# Designing a minibinder against a VOC family protein

The binder covers a surface made mostly of strands, edged by loops, on a VOC family protein from an Acidimicrobiia bacterium. Nonpolar and aromatic side chains lie there among polar ones. The binder has 75 residues and three helices, with the second making most of the contacts.

Target sequence: MQMQTIVYVTDMDRSIEFYERLGFTVDYRGGPVWTAFRGTDGVLALHTVDELPAPGRVALSLVADDTLEKIVVRLARHGVEASSIETQPFGRSTVVQDPDGLPIQINEHAPD

Starting binder: SYLFDKLNNIFDEPKKVKDPEVIRKISQLMNMAYLKRRSLKYKKGMSDKEVDEAVKDKEKQTYEMIKELVRKALQ

Backbone model:
């Protein structure tokens, strides 16, 4: 499953400058609230907040490579419990927790 | 984009949310909207204007969901 990472930031322009120095290129600016960087194998995006969450400084998610129903069944066979499947305007999602309680969202995007 | 233009009009309100789970839900709603925009642009060759029209109704729904998450978190 392809990785998607959102980093919370307090100053969008300052953070964009930093990630550009690391070699990232902006793909889309959703104003001061959101920026996504160009990538071929995943997502790096920035989300502006007033206070950085502690814990949970980043949001980790995965792109589903099958239907969420099949993924949930596979995960259950390996002892991993997933949340109920939620429907959203642009797709569906479920959430798992790692052994330390980190939430990991699995996103099923609607086909093109 | 309808979504990001509207969110930036109320930008100070969503930034005030402190609950990490609410922030995470807002982040994912924005991410899923962005990925649809990206797919239409690069896989379908749509202009920004064509993408905006194609996703406008779902971006309106997403915006209303984010507004409600913010409202509940700040009450």
């Amino acid at each position: 499953m392809q990785m998607q990472t959102i980093v919370y930031v307090t100053d969008m322009d300052r953070s964009i400058e930093f990630y550009e120095r690391l070699g990232f290129t902006v793909d889309y600016r959703g104003g001061p609230v959101w920026t996504a960087f160009r990538g071929t194998d995943g997502v790096l995006a920035l989300h502006t907040v007033d206070e950085l969450p502690a814990p949970g400084r980043v949001a980790l998610s995965l792109v589903a490579d099958d239907t969420l129903e099949k993924i949930v069944v596979r995960l259950a066979r390996h002892g991993v419990e997933a949340s109920s499947i939620e429907t959203q305007p642009f797709g569906r999602s479920t959430v798992v927790q790692d052994p330390d309680g980190l939430p990991i969202q699995i996103n099923e995007h609607a086909p093109d | 984009s309808y979504l990001f233009d509207k969110l930036n009009n109320i930008f100070d309100e969503p930034k005030k949310v402190k609950d990490p789970e609410v922030i995470r839900k807002i982040s994912q709603l924005m991410n899923m909207a962005y990925l649809k925009r990206r797919s239409l642009k690069y896989k379908k060759g749509m202009s920004d204007k064509e993408v905006d029209e194609a996703v406008k109704d779902k971006e309106k729904q997403t915006y209303e969901m984010i507004k409600e998450l913010v409202r509940k978190a700040l009450q």

All structures and binding effects here are computed, not measured. Substitutions always refer to the binder, and each candidate is built on and compared with the reference, the best design so far.

1. With L7Y and P20I, the modelled interaction gets weaker. Binder Leu7 only grazes target Val33, and tyrosine finds no lasting contact, while Ile20 rests on target Pro53 as proline did. Binder Asn8 loses its hydrogen bonds to the backbone of target Gly30 and Val33, which may explain the decline. The starting design remains the reference.

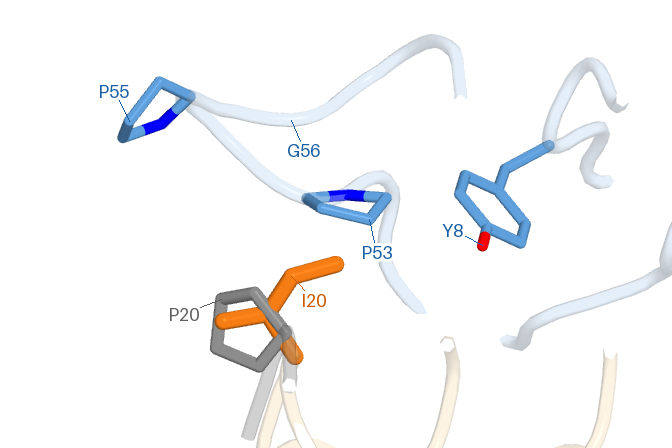
P20I near target Tyr8, Pro53 and Pro55, with the old side chain gray, the new one orange and target residues blue. The close-ups each come from a single predicted structure, whose polar contacts are dashed; some don't hold up in repeat predictions, and the text doesn't count them.

2. F11E and N31L come out ahead in the prediction. In the second helix, Leu31 gives up asparagine's hydrogen bond to target Gln4 but packs against Gln4, Ile6 and Trp34, a largely nonpolar patch that plausibly suits leucine. Glu11 loses phenylalanine's contacts with target Pro32, Val33 and Thr48. Leucine is the likelier source of the gain, though it is not tested alone. Both substitutions enter the reference.

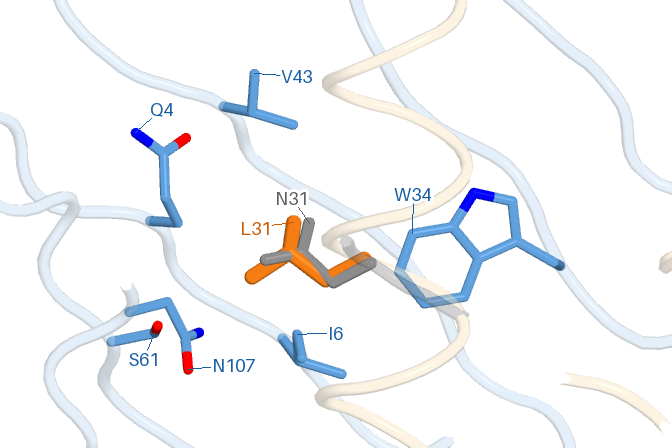
N31L with target Gln4, Ile6 and Trp34.

3. I23R, Q28P and L31S make the binder far less likely to bind, by the model. No reliable bound arrangement emerges, so only the old contacts offer clues. Binder Ile23 lay against target Tyr8, Val49 and Pro53, Gln28 hydrogen-bonded to target Ser61 and Asn107, and Leu31 covered the nonpolar patch. Proline may also disrupt the second helix. The reference stands.

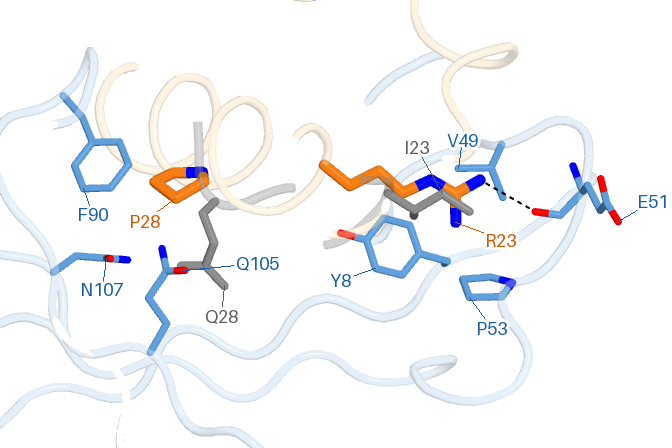
I23R and Q28P with target Tyr8, Val49, Pro53, Gln105 and Asn107.

4. The modelled interface deteriorates with K18Y, P20E, R38K and K58R. Tyr18, in a binder loop, cannot replace lysine's salt bridge to target Glu51, and binder Lys15 loses its backbone hydrogen bond to nearby target Asp50. Glu20 and Lys38 preserve their predecessors' contacts, and Arg58 settles against target Pro89. A looser hold on the acidic loop is a plausible cause. None is kept.

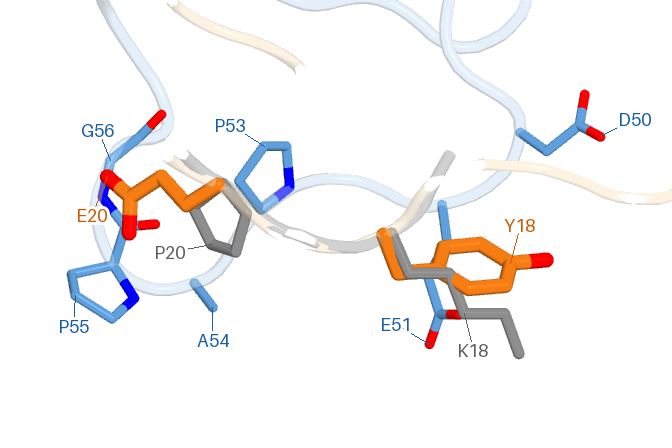
P20E and K18Y near target Asp50, Glu51, Pro53 and Gly56.

5. N8F and L31E fall far behind in the prediction. Phe8 still lies along target Gly30 to Val33 but cannot make asparagine's hydrogen bonds to their backbone. Glu31 hydrogen-bonds to target Gln4 and loses contact with Ile6. Burying a charge beside target Trp34 probably costs more than that bond returns. Both are discarded.

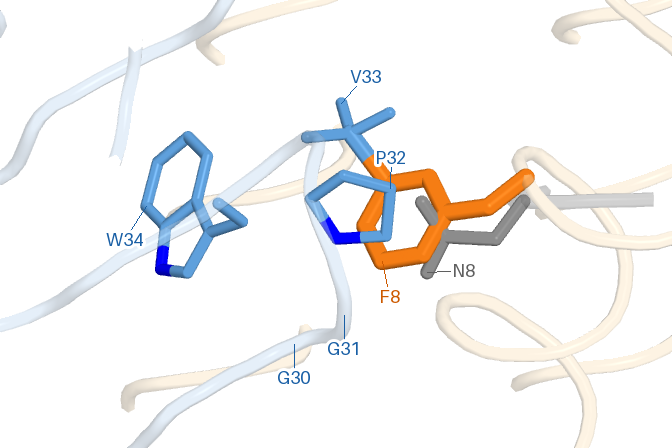
N8F beside target Gly30, Gly31, Pro32 and Val33.

6. N8E, P14Q, K36A and S39R improve the modelled interface. Gln14 hydrogen-bonds to target His47, where proline had no steady contact. Arg39 reaches target His109 and forms a salt bridge with Asp112, taking over that pairing from binder Lys36, whose replacement alanine touches target Phe90. Glu8 loses asparagine's backbone bonds, so these are evidently dispensable here. The credit cannot be divided, and all four join the reference.

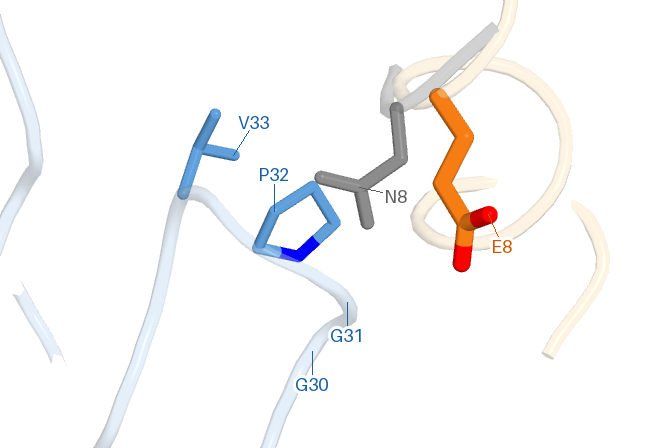
N8E beside target Gly30, Gly31, Pro32 and Val33.

7. With K16V and S27G, the binder is less likely to bind, by the model. Position 16 only brushes target Asp50 with either side chain. Binder Ser27, however, packs against target Ile6 and hydrogen-bonds to Tyr8 and His47. Glycine forfeits those bonds and tends to destabilize helices, making it the stronger suspect. The reference is unchanged.

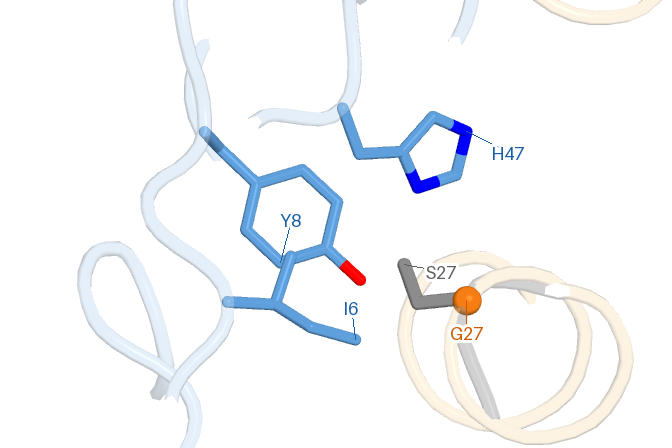
S27G with target Ile6, Tyr8 and His47.

8. Y34R, K43Y and E59M weaken the modelled interaction. Arg34 turns tyrosine's hydrogen bond with target Asp27 into a salt bridge but loses contact with Trp34 and Ala36, and binder Tyr42 loses its own bond to Asp27. Position 43 stays off the target, and Met59 retains the contact with target Phe90. The charge pair seems a poor exchange for aromatic packing, and the candidate is dropped.

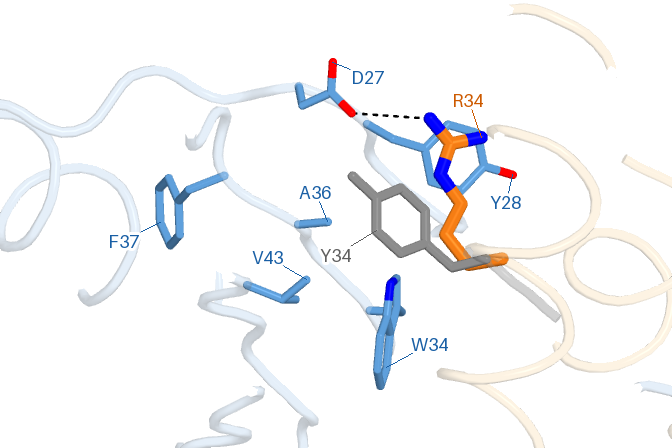
Y34R with target Asp27, Tyr28, Trp34 and Ala36.

9. After Q28L and L31F, the modelled interface deteriorates sharply. Leu28 gains contact with target Ile6 but loses glutamine's hydrogen bond to Asn107. Phe31 keeps leucine's partners and extends to target Val43 and Ala45. More contact need not mean a better fit: the ring may crowd the patch while leucine leaves a polar partner unsatisfied. Neither is retained.

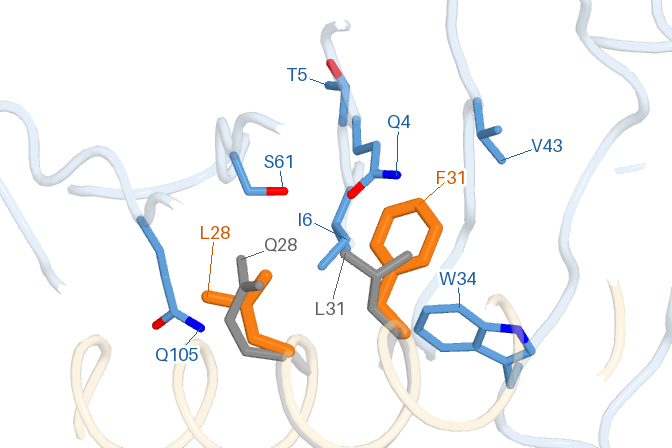
L31F and Q28L with target Gln4, Ile6, Trp34, Val43 and Gln105.

10. S1F, E59K and Q61W come out behind in the prediction. In the third helix, Trp61 adds target Gln88 to the existing Pro89 contact, while Lys59 largely withdraws from target Phe90. Phe1 finds no stable partner, and binder Phe4 loses its packing on target Tyr28, Gly30 and Trp34. These losses may outweigh what tryptophan adds. The reference stays.

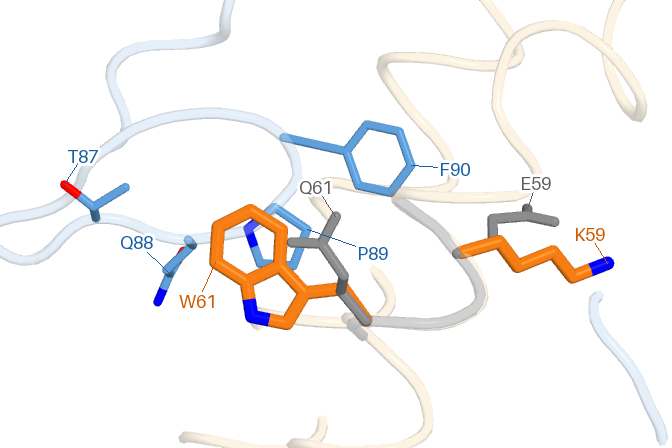
Q61W and E59K near target Gln88, Pro89 and Phe90.

11. The modelled interaction gets weaker with S1R and R39L. Arg1 merely skims target Tyr28, as serine did. Leu39 loses arginine's packing on target His109 and its salt bridge with Asp112, suggesting that a long, positive side chain suits this acidic end of the target. Both are set aside.

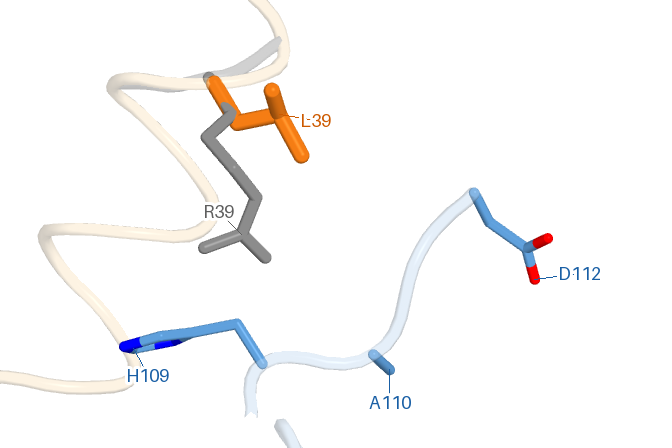
R39L near target His109, Ala110 and Asp112.

12. K15E, Q28R and R39Y leave the binder much less likely to bind, by the model. Glu15 keeps its backbone hydrogen bond to target Asp50 but brings a negative charge close to it. Arg28 bonds to the backbone of target Leu60 and Pro103 instead of to Asn107, and Tyr39 loses the salt bridge with target Asp112. Each could contribute, and none is adopted.

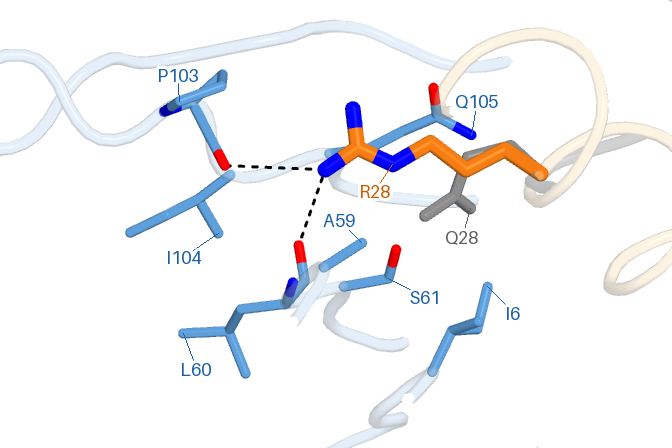
Q28R with target Leu60, Ser61, Pro103 and Gln105.

13. With S1R and Y42D, the modelled interface deteriorates. Arg1 now packs on target Tyr28 and bonds to the backbone of Arg29. Binder Tyr42 had hydrogen-bonded to target Asp27 and Arg38, whereas aspartate forms a salt bridge with Arg38 and loses Asp27. The binder's own Arg38 also ends up close to the target's Arg38, so repulsion may offset the new pairing. The reference holds.

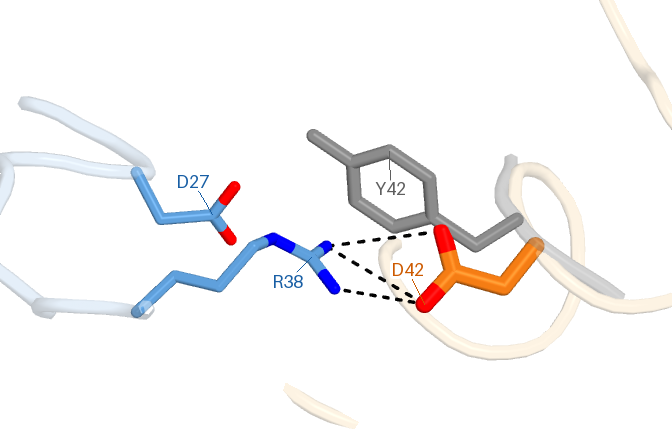
Y42D with target Asp27 and Arg38.

14. Q28N, L35D and Q61M make the modelled interaction stronger. The shorter Asn28 keeps the contacts with target Gln105 and Asn107 and adds a hydrogen bond to Ser61. Asp35 hydrogen-bonds to target Gln4 and His109, where leucine only packed against His109. Met61 stays on target Pro89. Better matching of polar groups is a reasonable explanation, though no substitution is isolated. This candidate becomes the reference.

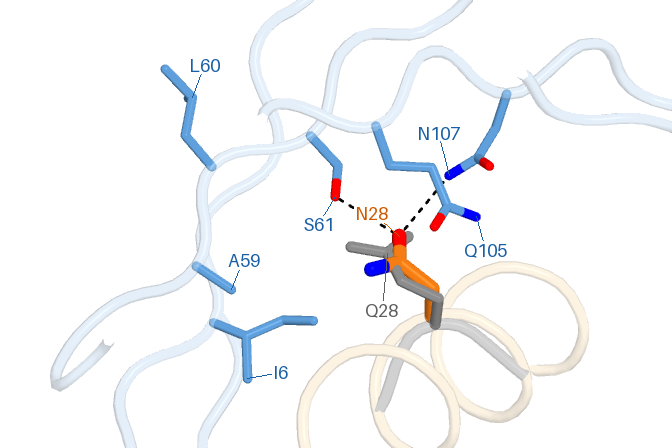
Q28N with target Ser61, Gln105 and Asn107.

15. S1V, K15I, S27D and T62Y land far behind in the prediction. Val1 stays marginal, Ile15 adds contact with target Val33, and Tyr62 engages target Pro89 and Phe90. Asp27 of the binder keeps serine's hydrogen bonds and adds one to target Trp34. The contacts alone do not explain so large a drop, but burying aspartate may be costly, and binder Phe4 loses target Tyr28 and Trp34. All are discarded.

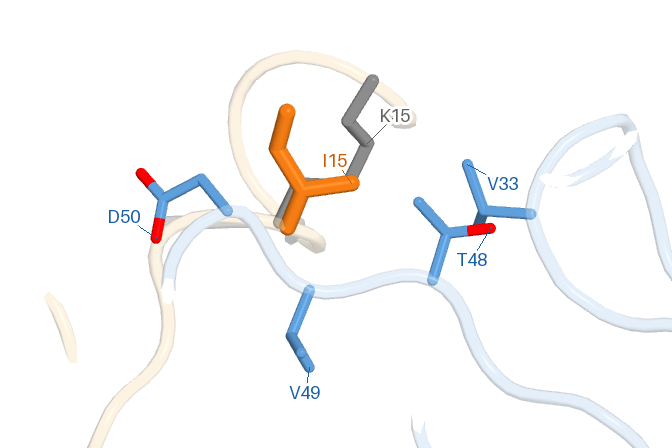
K15I with target Val33, Thr48, Val49 and Asp50.

16. F4H, E8D, R24Y and L31F make the binder less likely to bind, by the model. His4 leaves target Tyr28 and Trp34 for Arg29 and Gly31, Asp8 has little contact with target Pro32, and binder Gln14 loses target His47. Tyr24 trades target Pro103 for contacts including Ile6 and Ala59, and Phe31 again spreads further than leucine. Lost aromatic packing or crowding could be responsible. The reference is retained.

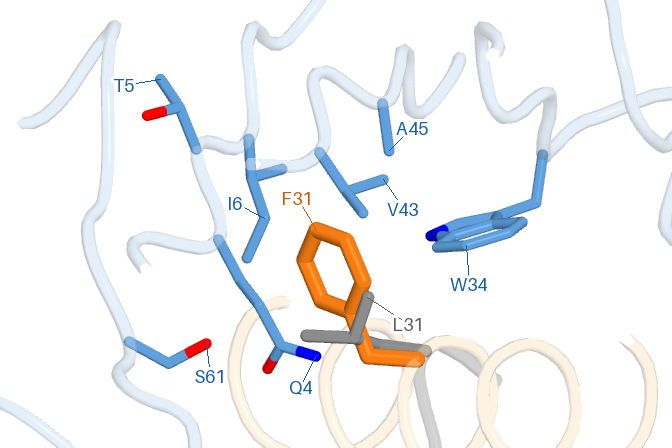
L31F with target Gln4, Ile6, Trp34, Val43 and Ala45.

17. The modelled interaction gets much weaker with E11A and S27V. Ala11 scarcely reaches target Pro32 and Val33, which glutamate packed against. Val27 touches target Ile6, Tyr8 and His47 but cannot make serine's hydrogen bonds, and binder Gln14 loses its bonds to target His47 and the Thr48 backbone. Disruption of this polar network is a likely cause. Neither is carried forward.

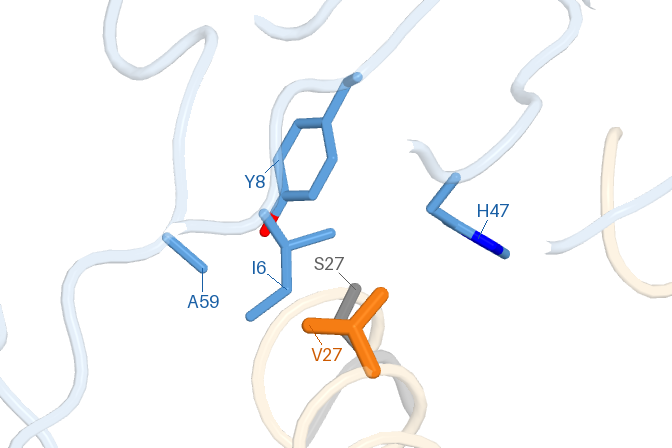
S27V with target Ile6, Tyr8 and His47.

The best design is candidate 14, which carries N8E, F11E, P14Q, Q28N, N31L, L35D, K36A, S39R and Q61M. It comes out far ahead of the start in the prediction, with a confidently modelled interface.

Final binder: SYLFDKLENIEDEQKKVKDPEVIRKISNLMLMAYDARRRLKYKKGMSDKEVDEAVKDKEKMTYEMIKELVRKALQ

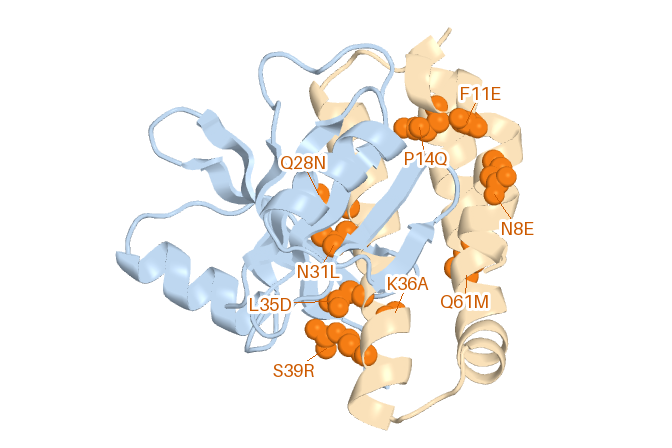
The final complex, with the target pale blue, the binder pale orange and side chains that differ from the start as orange spheres.

What this target wants from a binder has to be inferred from substitutions made in groups. At the center, the predictions favor a second helix with Leu31, a medium-sized nonpolar residue, on target Ile6 and Trp34. Around it they favor compact hydrogen-bonding side chains: binder Ser27 for target Tyr8 and His47, Asn28 for Ser61 and Asn107, and Asp35 for Gln4 and His109. Binder Gln14 also reaches target His47 from the first helix.

Further out, the predictions favor aromatic binder residues, with Phe4 and Tyr34 against target Tyr28 and Trp34, and Tyr42 bonding to target Asp27. They also favor positive residues near the acidic loops: binder Lys15 by target Asp50, Lys18 by Glu51 and Arg39 toward His109 and Asp112, although the final model retains only Arg39's contact with His109. Binder Ile23 supplies nonpolar packing on target Tyr8, Val49 and Pro53, and the third helix rests on target Pro89 and Phe90.

The changes to avoid, by the model, are glycine, valine or aspartate at binder position 27, proline, leucine or arginine at 28, and serine, glutamate or phenylalanine at 31, along with an acid facing target Asp50. Extra contacts or a new salt bridge do not by themselves ensure a better prediction.